One arginine stood out on this cysteine methyltransferase: a loop of the starting minibinder cradled it in backbone hydrogen bonds. Other arginines lay nearby, making this a positively charged stretch of surface.

Target sequence: MPAFPDPESIDEAVYRVLEAVPAGRVTSYGAVAELLGLSTPRRPAAAMRRAPDGLPWWRLIRADGTLPPTLLARAREHREREGTPHGTLGAQPSARWEPTPEEVDAILARLDELREPSA

Starting binder, 89 residues: SEVDRNLAGLDEIFALPEDEEIDDANIERIIERLERMTALIENGEADAVSVERVEDYVPELDYLHDSYPKNPRLVRAIDRLYRAVAAAQ

The two are predicted to dock like this:
């Protein structure tokens, strides 16, 4: 998988992956990094710190399924609206997004313009 | 404020190459910053704006929580800070 040409394109790719997570499902920093071919889950976390308003931030959680207590009430509203399987501290394992190879290919195809911004 | 200065200290560490893991010395510096901010918040020495700004760092702190599960000082420092912020709001 070719690298992205600059840091801003990596951030945008992270945001597009997060937007591709279906309502009612969740993913982790490591899963996003793996999908995009990034060397460490630190990179998606850095992108999320710069995230614009409107991203479905509640769909990106710790690997163990939890969220920090400062965000739990806000995330619960979204999880209840979307039907996300959850417990008291976060999402349940059944909520984990596991895209098919076809879904991954479709996501990556939509990211090609970030790798080749003009033709 | 002193919370803002500690957040700026975290920014310096998080500005290091984002595609690399954070070394042990910088993990220790992160722990010290988290512990200092927690003390300020618990003692009522932090303003509401600074406490709210801590939430901007949740993605990086959650990455650390996931990546260093066998560093109990780091995990505890993150969790204590989160509890202090939640209690102050």
């Amino acid at each position: 998988m070719p690298a992205f040409p600059d840091p801003e394109s990596i951030d945008e790719a992270v945001y597009r992956v997060l937007e591709a997570v279906p309502a009612g499902r969740v993913t982790s920093y490591g899963a996003v990094a793996e999908l995009l071919g990034l060397s460490t889950p630190r990179r998606p976390a850095a992108a999320m710190r710069r995230a614009p308003d409107g991203l479905p931030w509640w769909r990106l959680i710790r690997a163990d399924g939890t969220l920090p207590p400062t965000l739990l009430a806000r995330a619960r509203e979204h999880r209840e609206r979307e039907g996300t399987p959850h417990g008291t501290l976060g999402a349940q394992p059944s909520a984990r997004w596991e895209p098919t190879p076809e879904e991954v290919d479709a996501i990556l195809a939509r990211l090609d313009e970030l790798r080749e911004p003009s033709a | 404020s002193e919370v803002d200065r500690n957040l700026a200290g975290l920014d310096e560490i998080f500005a290091l190459p984002e595609d690399e893991e954070i070394d042990d010395a910088n993990i220790e510096r992160i722990i010290e910053r988290l512990e200092r901010m927690t003390a300020l918040i618990e003692n009522g020495e932090a303003d509401a704006v600074s406490v709210e700004r801590v939430e901007d760092y949740v993605p990086e702190l959650d990455y650390l929580h996931d990546s260093y599960p066998k560093n109990p000082r780091l995990v505890r420092a993150i969790d204590r800070l989160y509890r202090a912020v939640a209690a102050a709001q």

That residue was the target's Arg42. The binder's third helix ran past it and also reached target Arg49, Arg62 and Arg74, while the fourth helix met target Pro68, Pro69 and Thr70. Each round altered the best design so far, called the reference. All structures and binding outcomes here came from computational prediction, and none was measured.

## Round 1: Phe14 to Leu

The Phe14 to Leu change was predicted to hurt binding. This first-helix position kept its backbone hydrogen bond to target Arg42, while elsewhere binder Asp79 lost its salt bridge with target Arg62. The local contacts did not explain the drop, and Phe14 stayed.

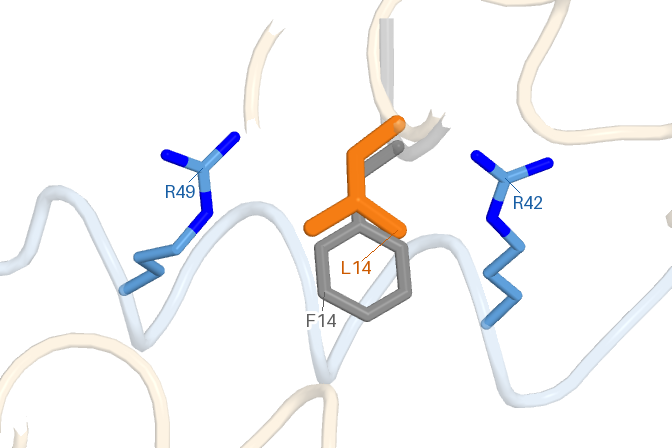
Phe14 to Leu near target Arg42 and Arg49, with the old side chain gray, the new one orange and target residues blue. In every panel, a dashed line is a polar contact in that particular model; only those that persist from model to model count as bonds in the text.

## Round 2: Tyr63 to Gln, Asp66 to Tyr

Tyr63 to Gln and Asp66 to Tyr in the binder's third helix were expected to lower affinity sharply. Tyr63 had rested against target Pro41, Arg42 and Ala45, while Asp66 had touched target Arg62 and hydrogen-bonded to the backbone of Ala63. The variant had no reliable placement on the target and was dropped, though this round could not assign blame to either change.

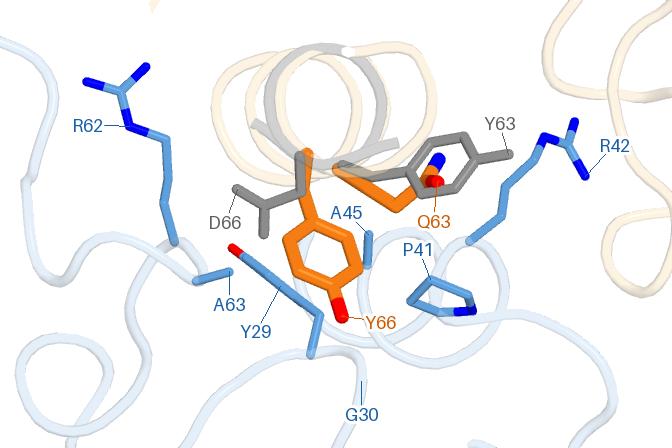
Tyr63 to Gln and Asp66 to Tyr, with target Pro41, Arg42, Arg62 and Ala63.

## Round 3: His65 to Lys

For the His65 to Lys variant, predicted binding was far worse. His65, on the third helix, had leaned on target Arg62, and with lysine the docking became uncertain. A full positive charge beside that arginine plausibly caused repulsion. The histidine remained.

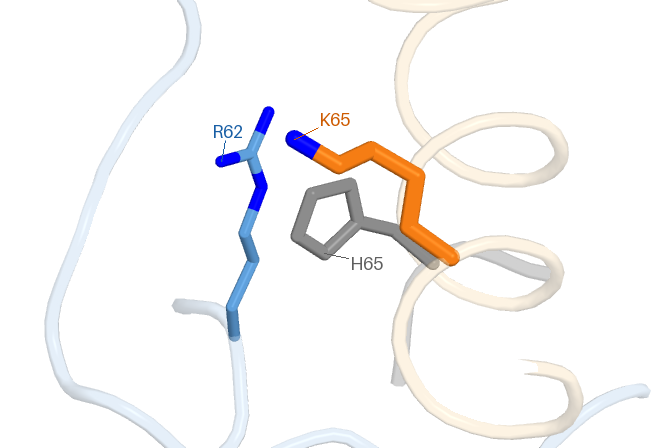
His65 to Lys beside target Arg62.

## Round 4: Glu60 to Asp, Tyr63 to Gln

Once Glu60 to Asp and Tyr63 to Gln were combined, binding was expected to rise far above the reference. Glu60 had lain against target Ala46 and Arg49, and the shorter aspartate formed a salt bridge with Arg49. Gln63 kept the tyrosine's neighbours and added target Tyr29. Target Arg49 also traded a salt bridge with binder Asp11 for one with Glu18. Both changes entered the reference, with neither earning the credit alone.

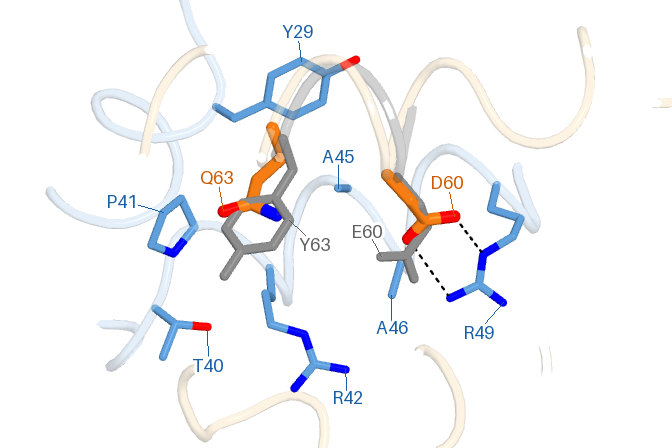
Glu60 to Asp and Tyr63 to Gln, with target Tyr29, Pro41, Arg42 and Arg49.

## Round 5: Glu55 to Gln, Pro59 to Val

What Glu55 to Gln and Pro59 to Val did, basically, was slash predicted binding. In the third helix, Glu55 had formed a salt bridge with target Arg74, and Pro59 had nestled against target Tyr29, Ala45 and Met48. No dependable complex emerged, perhaps because of the lost charge, the altered shape or both. Neither change was kept.

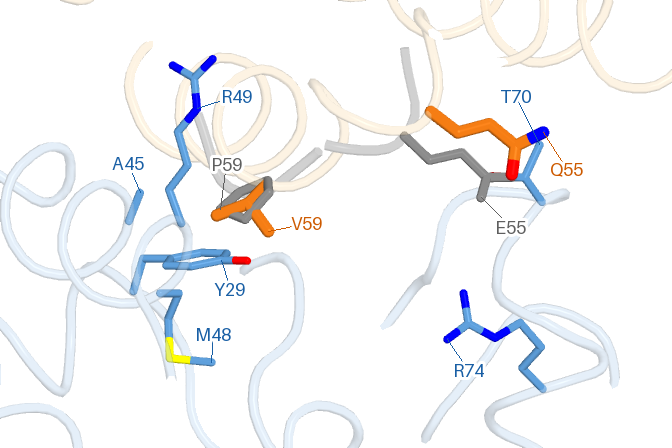
Glu55 to Gln and Pro59 to Val, with target Tyr29, Ala45, Met48 and Arg74.

## Round 6: Asp19 to Lys, Ile22 to Gln

The Asp19 to Lys and Ile22 to Gln changes hurt modelled binding badly. Asp19 had made a backbone hydrogen bond to target Ser39, and Ile22 had pressed against target Arg42. Neither replacement held a lasting contact, and binder Pro17 lost its backbone bond to that arginine. The pair, which probably unsettled the loop, was discarded.

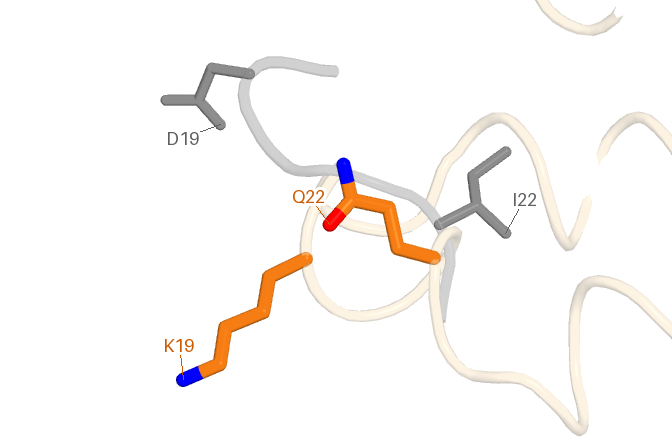
Asp19 to Lys and Ile22 to Gln, with the old binder laid onto the new pose and no target residue close enough to draw.

## Round 7: Asp66 to Thr

Asp66 to Thr in the binder was expected to lower affinity greatly. Threonine still touched target Ala63, but lost the hydrogen bond to its backbone and the contact with target Arg62. Aspartate, which stayed, likely suited this spot by accepting that bond while placing negative charge near the arginine.

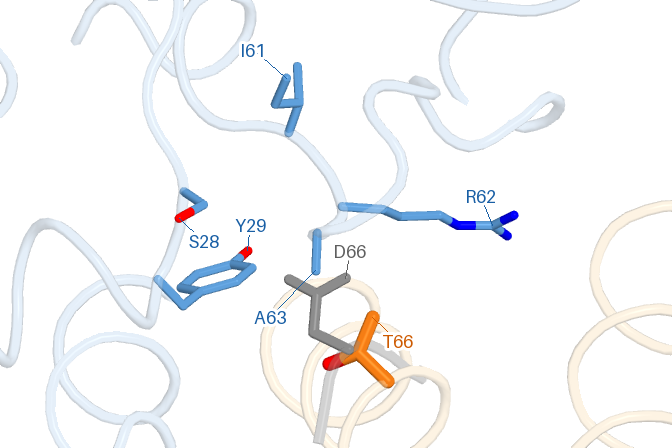
Asp66 to Thr, with target Tyr29, Arg62 and Ala63.

## Round 8: Gln63 to Glu

For the Gln63 to Glu variant, the interface was predicted to bind better. Glutamate met the same target residues, Tyr29, Pro41, Arg42 and Ala45. No new salt bridge appeared, so the gain may have reflected general attraction to the positive surface. This became the reference.

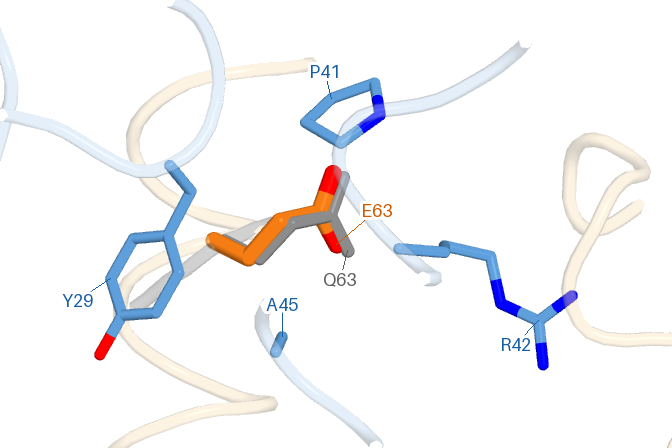
Gln63 to Glu among target Tyr29, Pro41, Arg42 and Ala45.

## Round 9: Val58 to Tyr, Asp62 to Met, Glu63 to Gln

With Val58 to Tyr, Asp62 to Met and Glu63 to Gln in place, binding was expected to increase over the reference. Tyr58 kept valine's contact with target Leu71 and added Pro68. Met62 gave up a salt bridge with target Arg62 but spread across Tyr29, Ile61, Arg62, Leu67 and Pro68. Position 63 kept its neighbours.

Broader hydrophobic packing by the third helix may have outweighed the lost charges, although no change was isolated here. All three were carried forward.

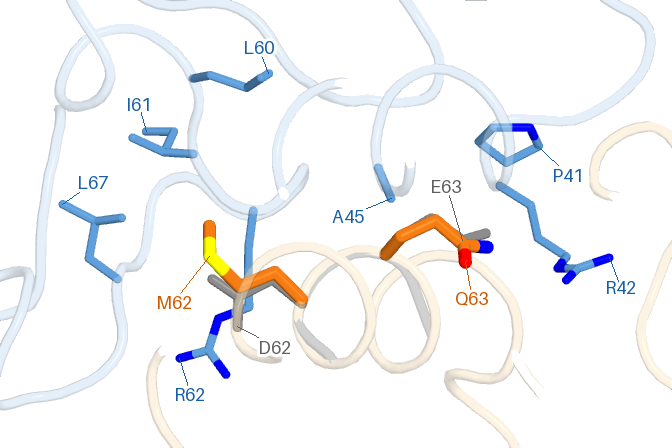
Asp62 to Met and Glu63 to Gln, with target Pro41, Arg42, Ile61, Arg62 and Leu67.

## Round 10: Asp60 to Gln

What Asp60 to Gln did was leave predicted binding about where it was. A hydrogen bond replaced the salt bridge with target Arg49, and glutamine also touched target Ala45. The trade appeared even, and the reference kept Asp60.

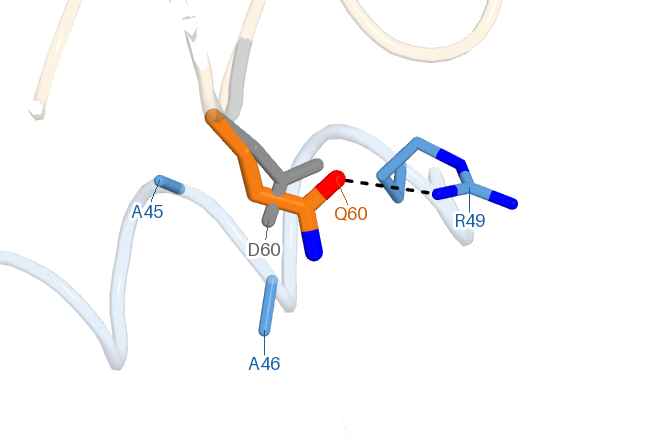
Asp60 to Gln, with target Ala45, Ala46 and Arg49.

## Round 11: Tyr82 to Asn

The Tyr82 to Asn change helped computed binding. The fourth-helix tyrosine had covered target Pro68 and Pro69. Asparagine stayed against Pro68 and hydrogen-bonded to target Arg62, suggesting that a polar partner for the arginine was worth more than the ring's packing. Asn82 joined the reference.

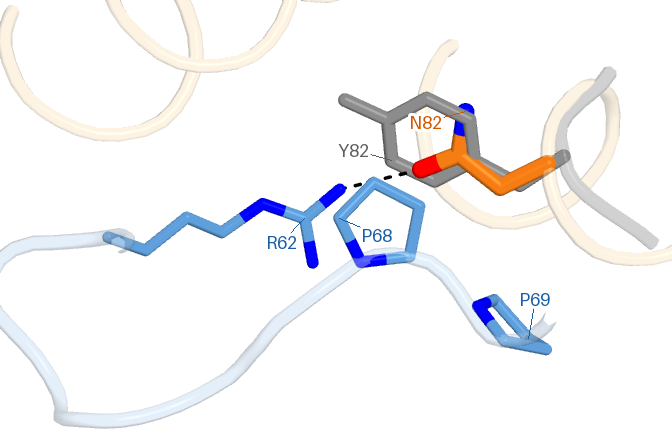
Tyr82 to Asn, with target Arg62, Pro68 and Pro69.

## Round 12: Gln63 to Trp

Gln63 to Trp in the binder was expected to lower affinity. Tryptophan touched the same target residues, but binder Glu18 lost its backbone bond to target Thr40, and binder Tyr57 left target Arg49. The bulky ring may have nudged the surrounding interface out of place. Gln63 was retained.

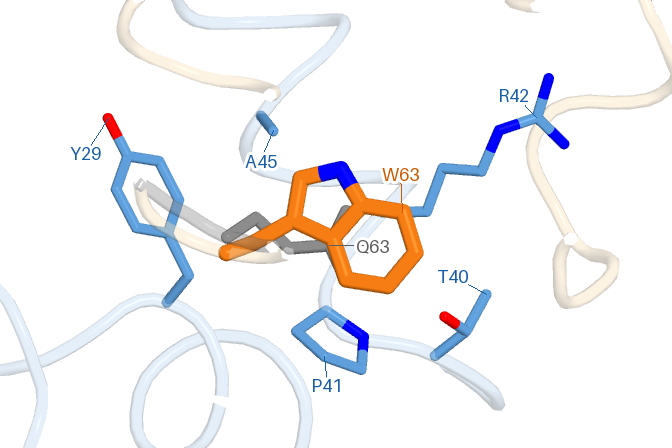
Gln63 to Trp, with target Tyr29, Thr40, Pro41, Arg42 and Ala45.

## Round 13: Asp19 to Tyr, Gln63 to Asp, His65 to Trp

For the variant with Asp19 to Tyr, Gln63 to Asp and His65 to Trp, modelled binding was much worse. The original residues had engaged target Ser39, the patch around Pro41, and Arg62, respectively. The new arrangement was too uncertain to show which change mattered, and all were set aside.

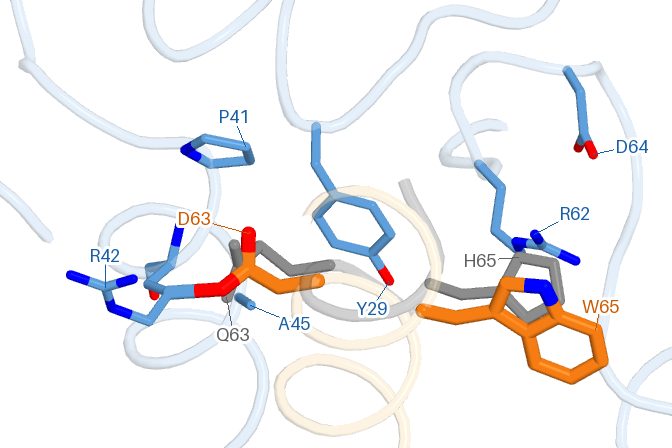
Gln63 to Asp and His65 to Trp, with target Tyr29, Arg42, Arg62 and Asp64.

## Round 14: Asp60 to Ser

After Asp60 to Ser, binding was expected to stay roughly level with the reference. Serine hydrogen-bonded to target Arg49 in place of the salt bridge, as glutamine had, implying that a neutral polar partner sufficed. Asp60 stayed.

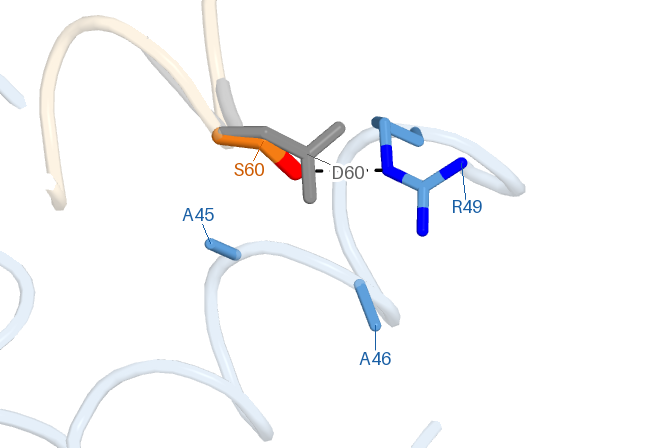
Asp60 to Ser, with target Ala45, Ala46 and Arg49.

## Round 15: Glu21 to Arg, Glu55 to Arg, Asn82 to Met

What Glu21 to Arg, Glu55 to Arg and Asn82 to Met did was cut predicted binding steeply. Glu21, in the loop, had only grazed target Thr40 and Arg42, but Glu55 had bonded to target Thr70 and Arg74, and Asn82 to target Arg62. The variant could not be placed with confidence and was rejected. Repulsion between arginines was a plausible cause, though the methionine could have contributed.

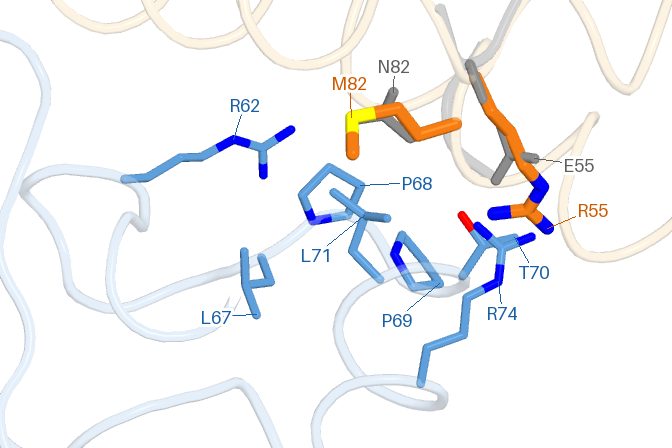
Glu55 to Arg and Asn82 to Met laid onto the earlier design's pose, with target Arg62, Pro68, Thr70 and Arg74.

## Round 16: Ala86 to Ser

The Ala86 to Ser change was predicted to be about neutral for binding. The fourth-helix alanine had just brushed target Pro69 and Thr70. Serine settled against Pro69 without adding a hydrogen bond to the target, and was not adopted.

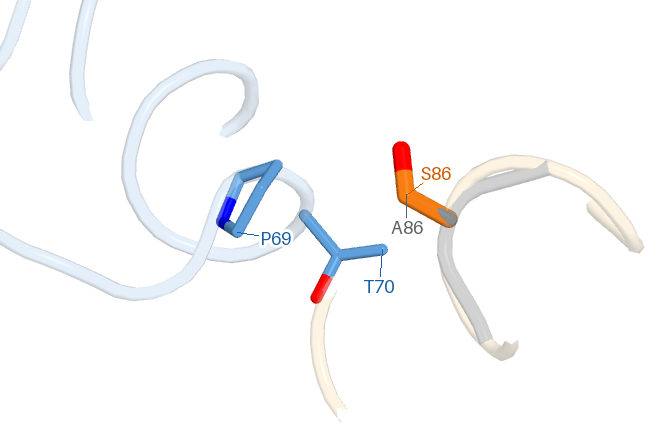
Ala86 to Ser beside target Pro69 and Thr70.

## What the target wanted

The best design came from round 11 and was predicted to bind far better than the start, with a confidently modelled interface. It carried Val58 to Tyr, Glu60 to Asp, Asp62 to Met, Tyr63 to Gln and Tyr82 to Asn.

Final binder: SEVDRNLAGLDEIFALPEDEEIDDANIERIIERLERMTALIENGEADAVSVERVEDYYPDLMQLHDSYPKNPRLVRAIDRLNRAVAAAQ

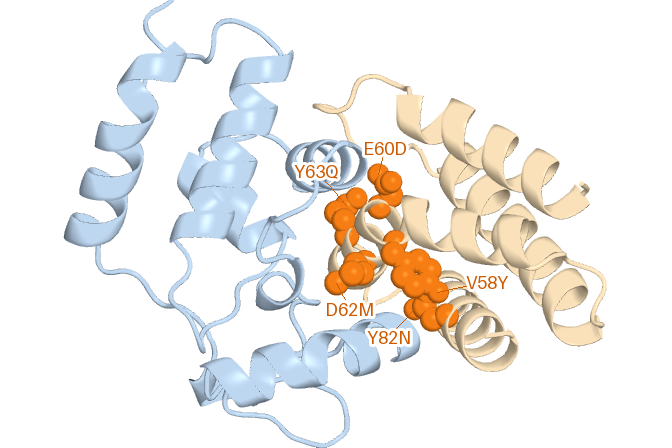
The final complex, with the target pale blue, the binder pale orange and side chains that differ from the start as orange spheres.

The predictions favored hydrophobic packing surrounded by acidic and polar partners for the target's arginines. Binder Tyr58, Pro59 and Met62 supplied the packing, against a target surface including Tyr29, Met48, Leu67, Pro68 and Leu71. The binder's loop held target Arg42 through its backbone, while binder Glu18 paired with target Arg43 and Arg50, and binder Glu55 with target Arg74. Around target Arg62, alongside binder Asp79, single changes supported histidine over lysine at binder position 65, aspartate over threonine at 66 and asparagine over tyrosine at 82.

Binder position 60 accepted aspartate, glutamine or serine, each able to bond with target Arg49. At 63, glutamate beat glutamine in a direct comparison, though the best design carried glutamine, and tryptophan fared worse. Phenylalanine was preferred to leucine at 14. Above all, the predictions argued against losing Asp66, adding positive charge at the interface or, on the evidence of combined changes, disturbing the loop around target Arg42.